The target, a phosphorelay protein from Thalassorhabdomicrobium marinisediminis: MSALAISDGLAPIRSRFLDLLDARQTAIHADLEFVFAHPERAGPALERIMADLHKIAGTSGTLGFADLGDRARRAEYAIADLLDAPSGPATPVYMLIIDVLEAALDILDPAT

The starting antibody Fv: VH: EVQLQQPGPVLVKPGASVRMSCKASGYTFTRYLINWVKQSHGKSLEWIGIIDPKYGETKYNQKFKGKATLTVDTSSSTAYMELNSLTSEDSAVYYCTRKRKRPIERPRKDYWGQGTSVTVSS VL: DVVLTQTPLSLPVNIGDQASISCKSTKSLVYLLFFNKLDWYLQKPGQSPQLLIYLASNRASGVPDRFSGSGSGTDFTLKISRVEAEDLGVYYCFQSRDLITFGSGTKLEIK

Here is the predicted structure of the unmutated complex.
Amino acid sequence: MSALAISDGLAPIRSRFLDLLDARQTAIHADLEFVFAHPERAGPALERIMADLHKIAGTSGTLGFADLGDRARRAEYAIADLLDAPSGPATPVYMLIIDVLEAALDILDPAT
Amino acid sequence: EVQLQQPGPVLVKPGASVRMSCKASGYTFTRYLINWVKQSHGKSLEWIGIIDPKYGETKYNQKFKGKATLTVDTSSSTAYMELNSLTSEDSAVYYCTRKRKRPIERPRKDYWGQGTSVTVSS
Amino acid sequence: DVVLTQTPLSLPVNIGDQASISCKSTKSLVYLLFFNKLDWYLQKPGQSPQLLIYLASNRASGVPDRFSGSGSGTDFTLKISRVEAEDLGVYYCFQSRDLITFGSGTKLEIK
Repeated sequence: MSALAISDGLAPIRSRFLDLLDARQTAIHADLEFVFAHPERAGPALERIMADLHKIAGTSGTLGFADLGDRARRAEYAIADLLDAPSGPATPVYMLIIDVLEAALDILDPAT
Repeated sequence: EVQLQQPGPVLVKPGASVRMSCKASGYTFTRYLINWVKQSHGKSLEWIGIIDPKYGETKYNQKFKGKATLTVDTSSSTAYMELNSLTSEDSAVYYCTRKRKRPIERPRKDYWGQGTSVTVSS
Repeated sequence: DVVLTQTPLSLPVNIGDQASISCKSTKSLVYLLFFNKLDWYLQKPGQSPQLLIYLASNRASGVPDRFSGSGSGTDFTLKISRVEAEDLGVYYCFQSRDLITFGSGTKLEIK
């Protein structure tokens, strides 16, 4: 089996992963804008973000996007901690979410 | 690589129209907005308008409403600007530049066309 | 209708000087509580503008740490701690909070 055949065999899975990543980062972005605009009503939006981060974390490593997966996991856990203890600082959690969005966009729109 | 290709210099007569292109490559054309910017010689940058290639929706600087028309052709990944009723005050370099749609996204790298020089000869 | 006013319009300096450029907006540029939608561009002679600072204070990729941006709301400052020859050109602030506006420009030039 040639290196080209192996590369071609992964292309549909990678393409579907990228389509899903694009949809998830778009949804996370919209929910995060809601959180910023309505912080006292942020709970359900944070839960939706956490679910999308869970999916990103669970699928990224097998396709060679381990950094994205690690960031998604850290952000997911930080949201869970914030929801369990809401008096904690929220801004560091929001920055972790933004870092995931930046990492996803680097994959979807590479600089080179 | 991301590129925005603009045509080279054009010479046009007063009263005519000109349509210039901005051909995008190296990225998904409909994911980003296209800005158009004017710079007269020795003068500052002026924003003309912006177009969303996915929907064809536009917003214009009030100064350029009726002067500039922005369009796209998504099948060729090309944005266009038409300037009508040209006068010597329209002589300038015209840039296209790519802008992210989402307000909290950080620009990783900025992409500008090289500019099209328009000279209106009286 | 957001207007950006830059001062000074011309800034003569010697190499090695500190330089400071002000940009004032007629309306607040804050979006979503703490994002200031104010960027800084440098246009070197014969070149397209290049992004230096985004969201008021963040350096773009490859921009040296002698460039720093600060401010919030309506008042913003770009500082160059030690001017080098490659820093010469015209500096523009840029807002994208409400449509798009460029500042009038500040020409950084050698005395």

The site is mostly helical. Acidic residues such as D19, D22, E33, E102, D106 and D109 lie among hydrophobic ones such as F36, I98 and L105. Antibody residues are marked HC (heavy chain) or LC (light chain), and unmarked residues are the target's. Numbering is sequential along each chain.

Each variant is made from, and compared with, the best design so far. All structures and outcomes are computed rather than measured, so real binding may differ.

## HC position 105

What does HC E105→K do to a residue that rests against L105?

Prediction: A large gain, and the mutation is kept. The pose shifts, and the lysine lies against I98 and E102 and forms a salt bridge with D99. Removing a negative charge from this acidic neighbourhood probably relieves repulsion.

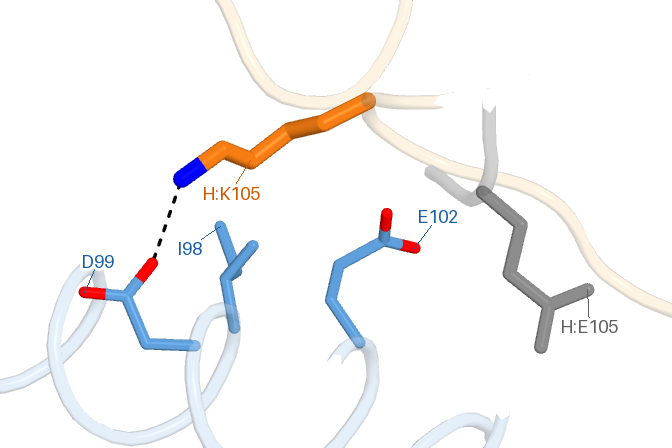
HC E105→K near I98, D99 and E102, with the old binder laid onto the new pose (old side chain gray, new orange, target residues blue). The close-ups each come from a single predicted structure, whose polar contacts are dashed; the text goes by what most predictions agree on, which may be fewer bonds.

## HC position 31

HC R31 touches L18 and L108 and pairs with D19. How does HC R31→W fare?

Prediction: It ranks worse. Tryptophan keeps both leucine contacts, but here nothing replaces the salt bridge, which may explain the loss. HC R108 also lets go of D109.

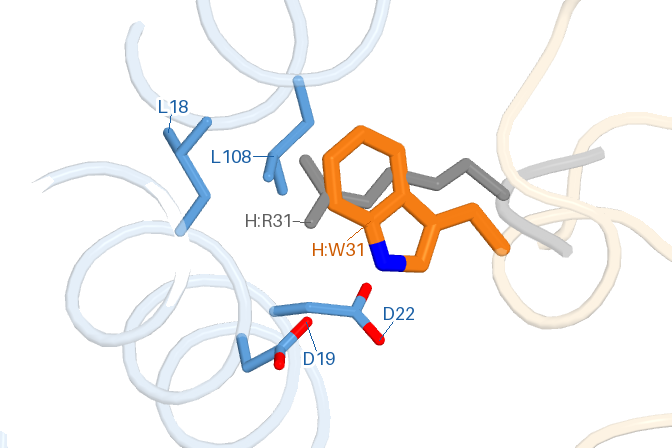
HC R31→W beside L18, D19, D22 and L108.

## Two HC arginines

What about HC R31→S/R106→Q, which removes both the D19 partner and an arginine bridging E102 and D106?

Prediction: A large loss. The variant cannot be placed reliably on the target, so its contacts are unknown. Giving up two positive charges against an acidic surface is a plausible cause.

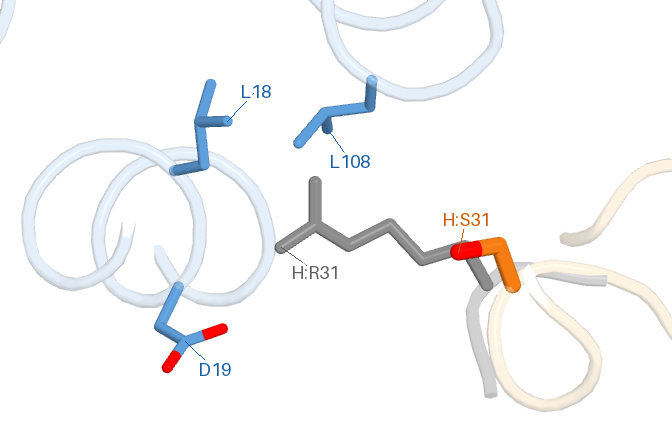
HC R31→S with L18, D19 and L108.

## Position 32 on both chains

HC Y32 touches and hydrogen-bonds to D109, while LC L32 sits against E33 and F36. What follows from HC Y32→F / LC L32→I?

Prediction: The variant ranks better, and both mutations carry forward. Phenylalanine still touches D109, without the hydrogen bond. Isoleucine adds the target's L32, and neighbouring LC L33 gains Y94, M95 and I98. Better hydrophobic packing may be responsible, though neither mutation is tested alone.

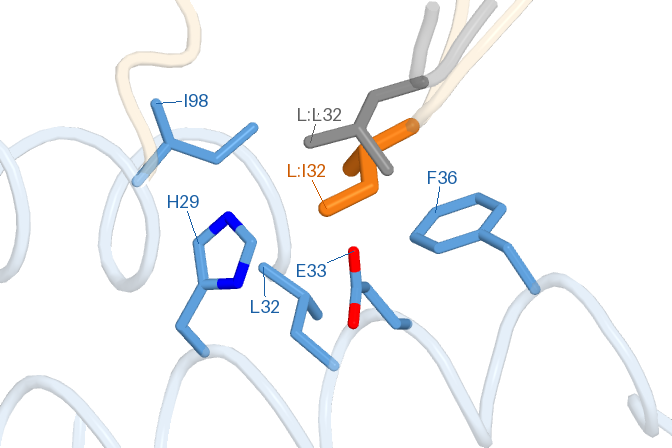
LC L32→I among the target's L32, E33 and F36.

## Aromatic substitutions

HC R31 meets D19 and L108, and LC F35 touches M95. HC R102 pairs with D22 and contacts Q25, T26 and H29. How does HC R31→W/R102→Y / LC F35→Y compare?

Prediction: The effect is positive, and all three are kept. HC Y102 lies against Q25, H29 and L101, hydrogen-bonding to Q25 and the L101 backbone. HC W31 covers L18, D22 and L108 and this time hydrogen-bonds to D19, while LC Y35 only grazes I98. HC K101 takes over the D22 salt bridge. Since tryptophan alone ranked worse earlier, its value may depend on its surroundings, or the other mutations may outweigh it.

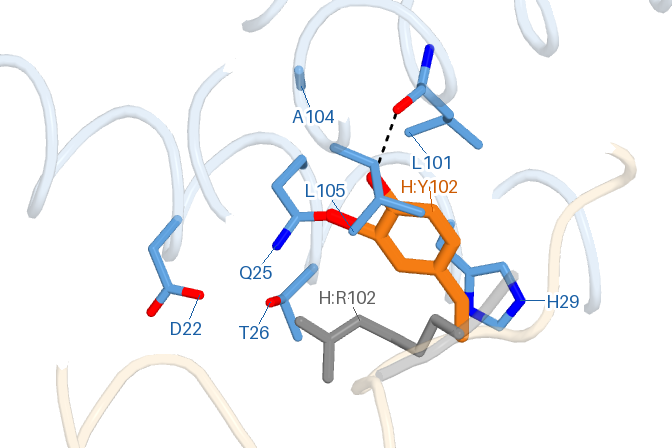
HC R102→Y near D22, Q25, H29 and L101.

## Arginines and a phenylalanine

HC W31→R/Y102→R / LC I32→F replaces the rings on L18 and L101 and the isoleucine on F36. Which way does it go?

Prediction: It is expected to destabilize the complex. In a shifted pose, the arginines pair with D19 and E33 and the phenylalanine reaches H29 and I98, but LC L33 loses Y94 and I98. The new contacts apparently do not repay the lost packing.

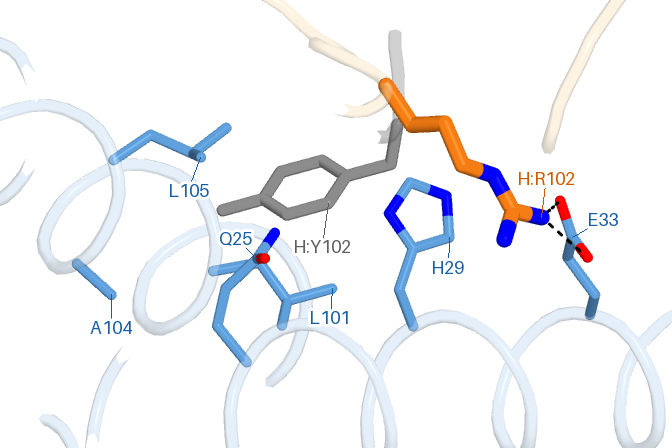
HC Y102→R with Q25, H29, E33 and L101.

## Small polar side chains

HC Y102 rests on Q25, H29 and L101, HC I104 on I98 and E102, and HC K105 on E102. What if they shrink, as HC Y102→T/I104→T/K105→S?

Prediction: Tolerated, with no clear change, so the variant is not adopted. HC T102 retains Q25 and H29, HC T104 finds L105, and the serine hydrogen-bonds to E102. This suggests that HC position 105 can do without a positive charge.

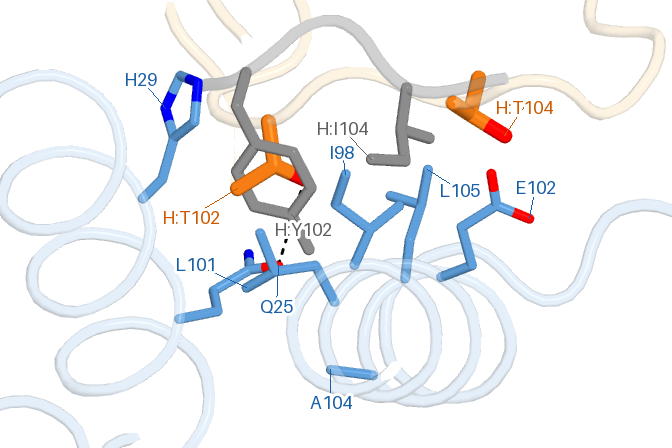
HC Y102→T/I104→T beside Q25, H29, I98 and L105.

## Charge at LC position 32

LC I32 nestles against the target's L32, E33 and F36. What does LC I32→R do?

Prediction: It ranks far worse, even though arginine pairs with E33 and hydrogen-bonds to H29. Elsewhere, HC Y102 loses both hydrogen bonds and HC R100 its D109 salt bridge. A long, charged side chain on this partly hydrophobic patch may disturb the wider fit.

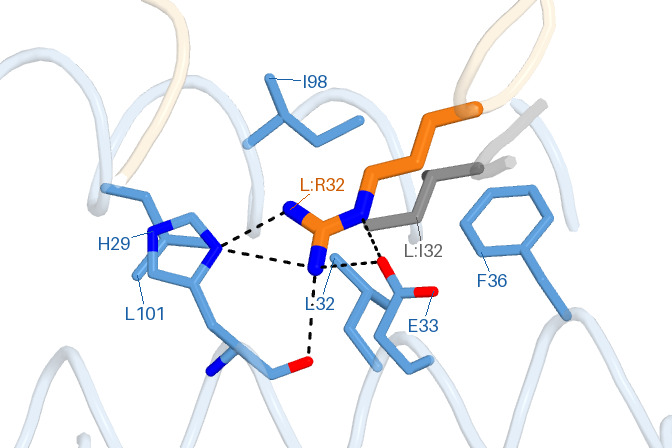
LC I32→R facing the target's H29, L32, E33 and F36.

## Glutamines and a leucine

HC R100 touches L105 and pairs with D109. What happens in HC R100→Q/Y102→Q / LC I32→L, which also replaces the ring on L101 and the isoleucine on F36?

Prediction: The effect is strongly negative. HC Q100 holds L105 and hydrogen-bonds to D109, while HC Q102 bonds to Q25 and T26 but misses L101. The leucine adds I98, yet LC L33 loses Y94 and I98. Poorer packing by either chain could contribute.

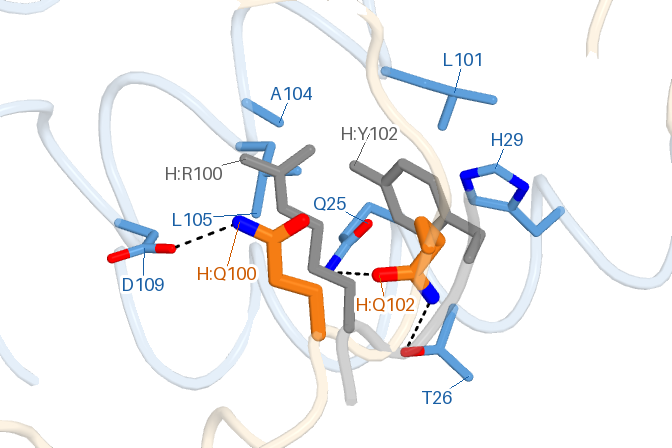
HC R100→Q/Y102→Q near Q25, T26, L101, L105 and D109.

## HC position 100

How does HC R100→S fare alone, replacing the arginine on L105 and D109?

Prediction: It ranks about the same, and the arginine stays. Serine hydrogen-bonds to D109. HC Y102 loses L101, but new contacts from HC I104 and HC K105 may compensate. This particular salt bridge looks dispensable.

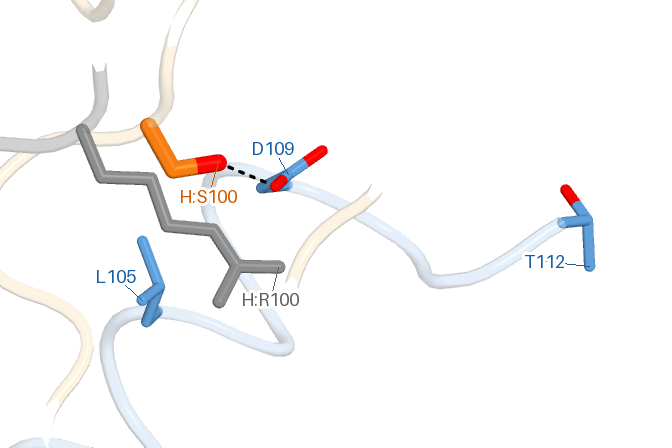
HC R100→S with L105, D109 and T112.

## The first HC loop

HC W31 contacts L18, D19, D22 and L108, and HC F32 leans on D109. What comes of HC W31→N/F32→R?

Prediction: A large loss. Arginine gains a salt bridge to D109, but asparagine makes only a hydrogen bond to the L108 backbone. Losing tryptophan's broad contact is a likely cost, although the two effects cannot be separated.

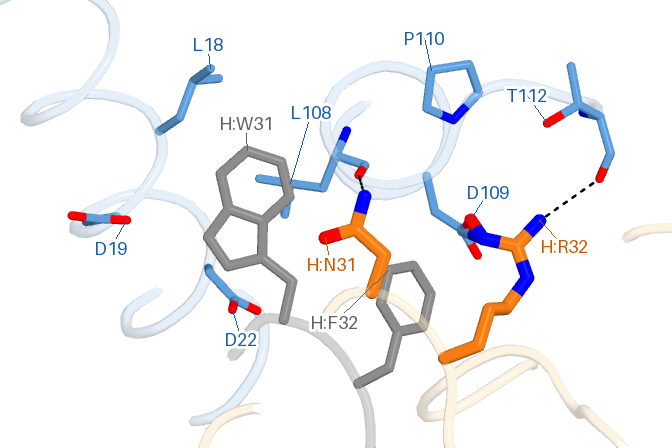
HC W31→N/F32→R beside L18, D19, D22, L108 and D109.

## HC positions 102 and 104

HC Y102→H/I104→R changes the tyrosine on Q25, H29 and L101 and the isoleucine on I98 and E102. How does the complex respond?

Prediction: The pair is expected to destabilize it considerably. Histidine contacts Q25, T26 and H29, and arginine turns to L105 and pairs with D106. Both abandon hydrophobic partners, but so did the tolerated threonines, so the contacts do not fully explain this result.

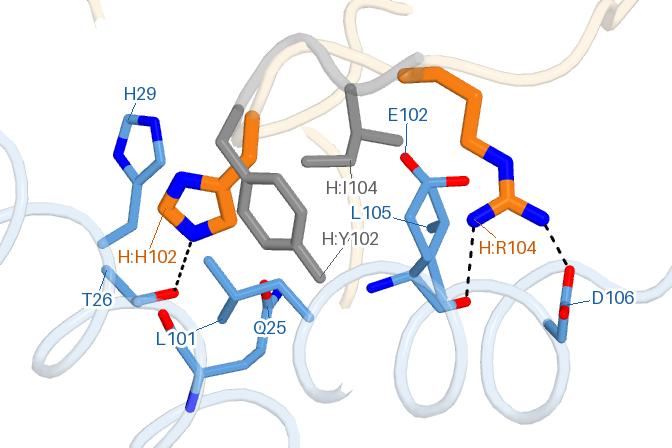
HC Y102→H/I104→R among Q25, H29, L101, L105 and D106.

## Two HC lysines

HC K54 pairs with D22 and bonds to the D19 backbone, while HC K105 touches E102. What does HC K54→H/K105→R bring?

Prediction: The variant ranks worse. Arginine forms salt bridges with D99 and E102, but histidine has no lasting hold on the target. The loss at HC position 54 may outweigh the new pairings.

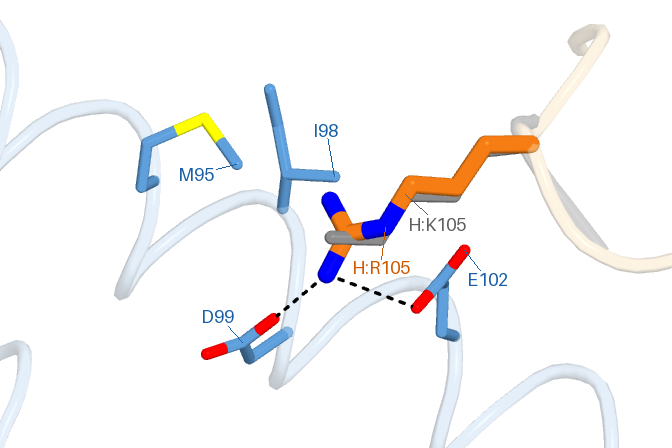
HC K105→R near M95, I98, D99 and E102.

## HC position 105 and the first LC loop

HC K105 touches E102, LC Y31 contacts H29 and E33, and LC I32 sits on the F36 patch. Where does HC K105→D / LC Y31→L/I32→G land?

Prediction: Severely damaging, with no dependable binding arrangement to inspect. Aspartate probably restores repulsion near E102, and glycine leaves no side chain to pack with, but no single cause is isolated.

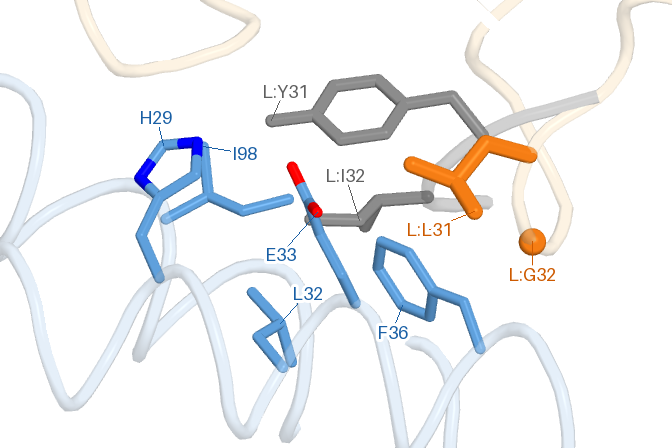
LC Y31→L/I32→G with the target's H29, L32, E33 and F36.

## What the target wants

The best design overall carries HC R31→W/Y32→F/R102→Y/E105→K and LC L32→I/F35→Y. It ranks far better than the start, and its interface is predicted with confidence.

Its sequence: VH: EVQLQQPGPVLVKPGASVRMSCKASGYTFTWFLINWVKQSHGKSLEWIGIIDPKYGETKYNQKFKGKATLTVDTSSSTAYMELNSLTSEDSAVYYCTRKRKYPIKRPRKDYWGQGTSVTVSS VL: DVVLTQTPLSLPVNIGDQASISCKSTKSLVYILFYNKLDWYLQKPGQSPQLLIYLASNRASGVPDRFSGSGSGTDFTLKISRVEAEDLGVYYCFQSRDLITFGSGTKLEIK

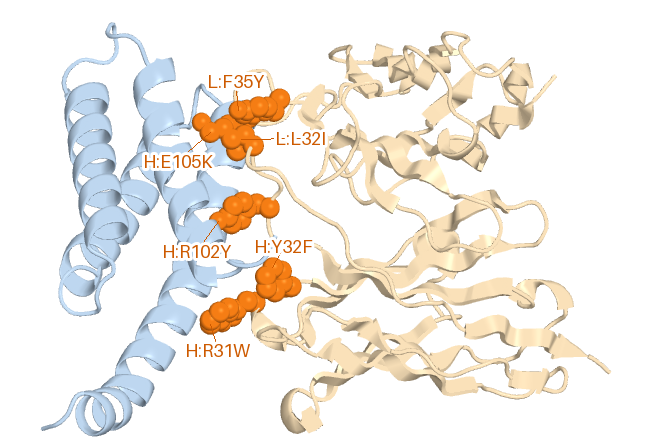
The final complex, with the target pale blue, the binder pale orange and side chains that differ from the start as orange spheres.

The predictions favor hydrophobic packing supported by positive charges. They prefer aromatic rings together at HC 31, over L18 and L108, and HC 102, where tyrosine both packs and hydrogen-bonds at Q25 and L101. Branched hydrophobic side chains suit LC 32 and LC 33, which cover the patch around F36 and I98. Most of these preferences rest on combined mutations.

Basic residues meet the target's acids: HC K54 and HC K101 at D22, HC R106 at D106, HC R98 at D109, and LC K37 and LC R97 at E33. HC 100 tolerates serine, and HC 102, 104 and 105 jointly tolerate small hydroxyl side chains.

The predictions argue against an acid at HC 105, arginine at LC 32, and trading hydrophobic contacts for extra salt bridges. Even on this acidic target, several variants gain a charge pair and still rank worse.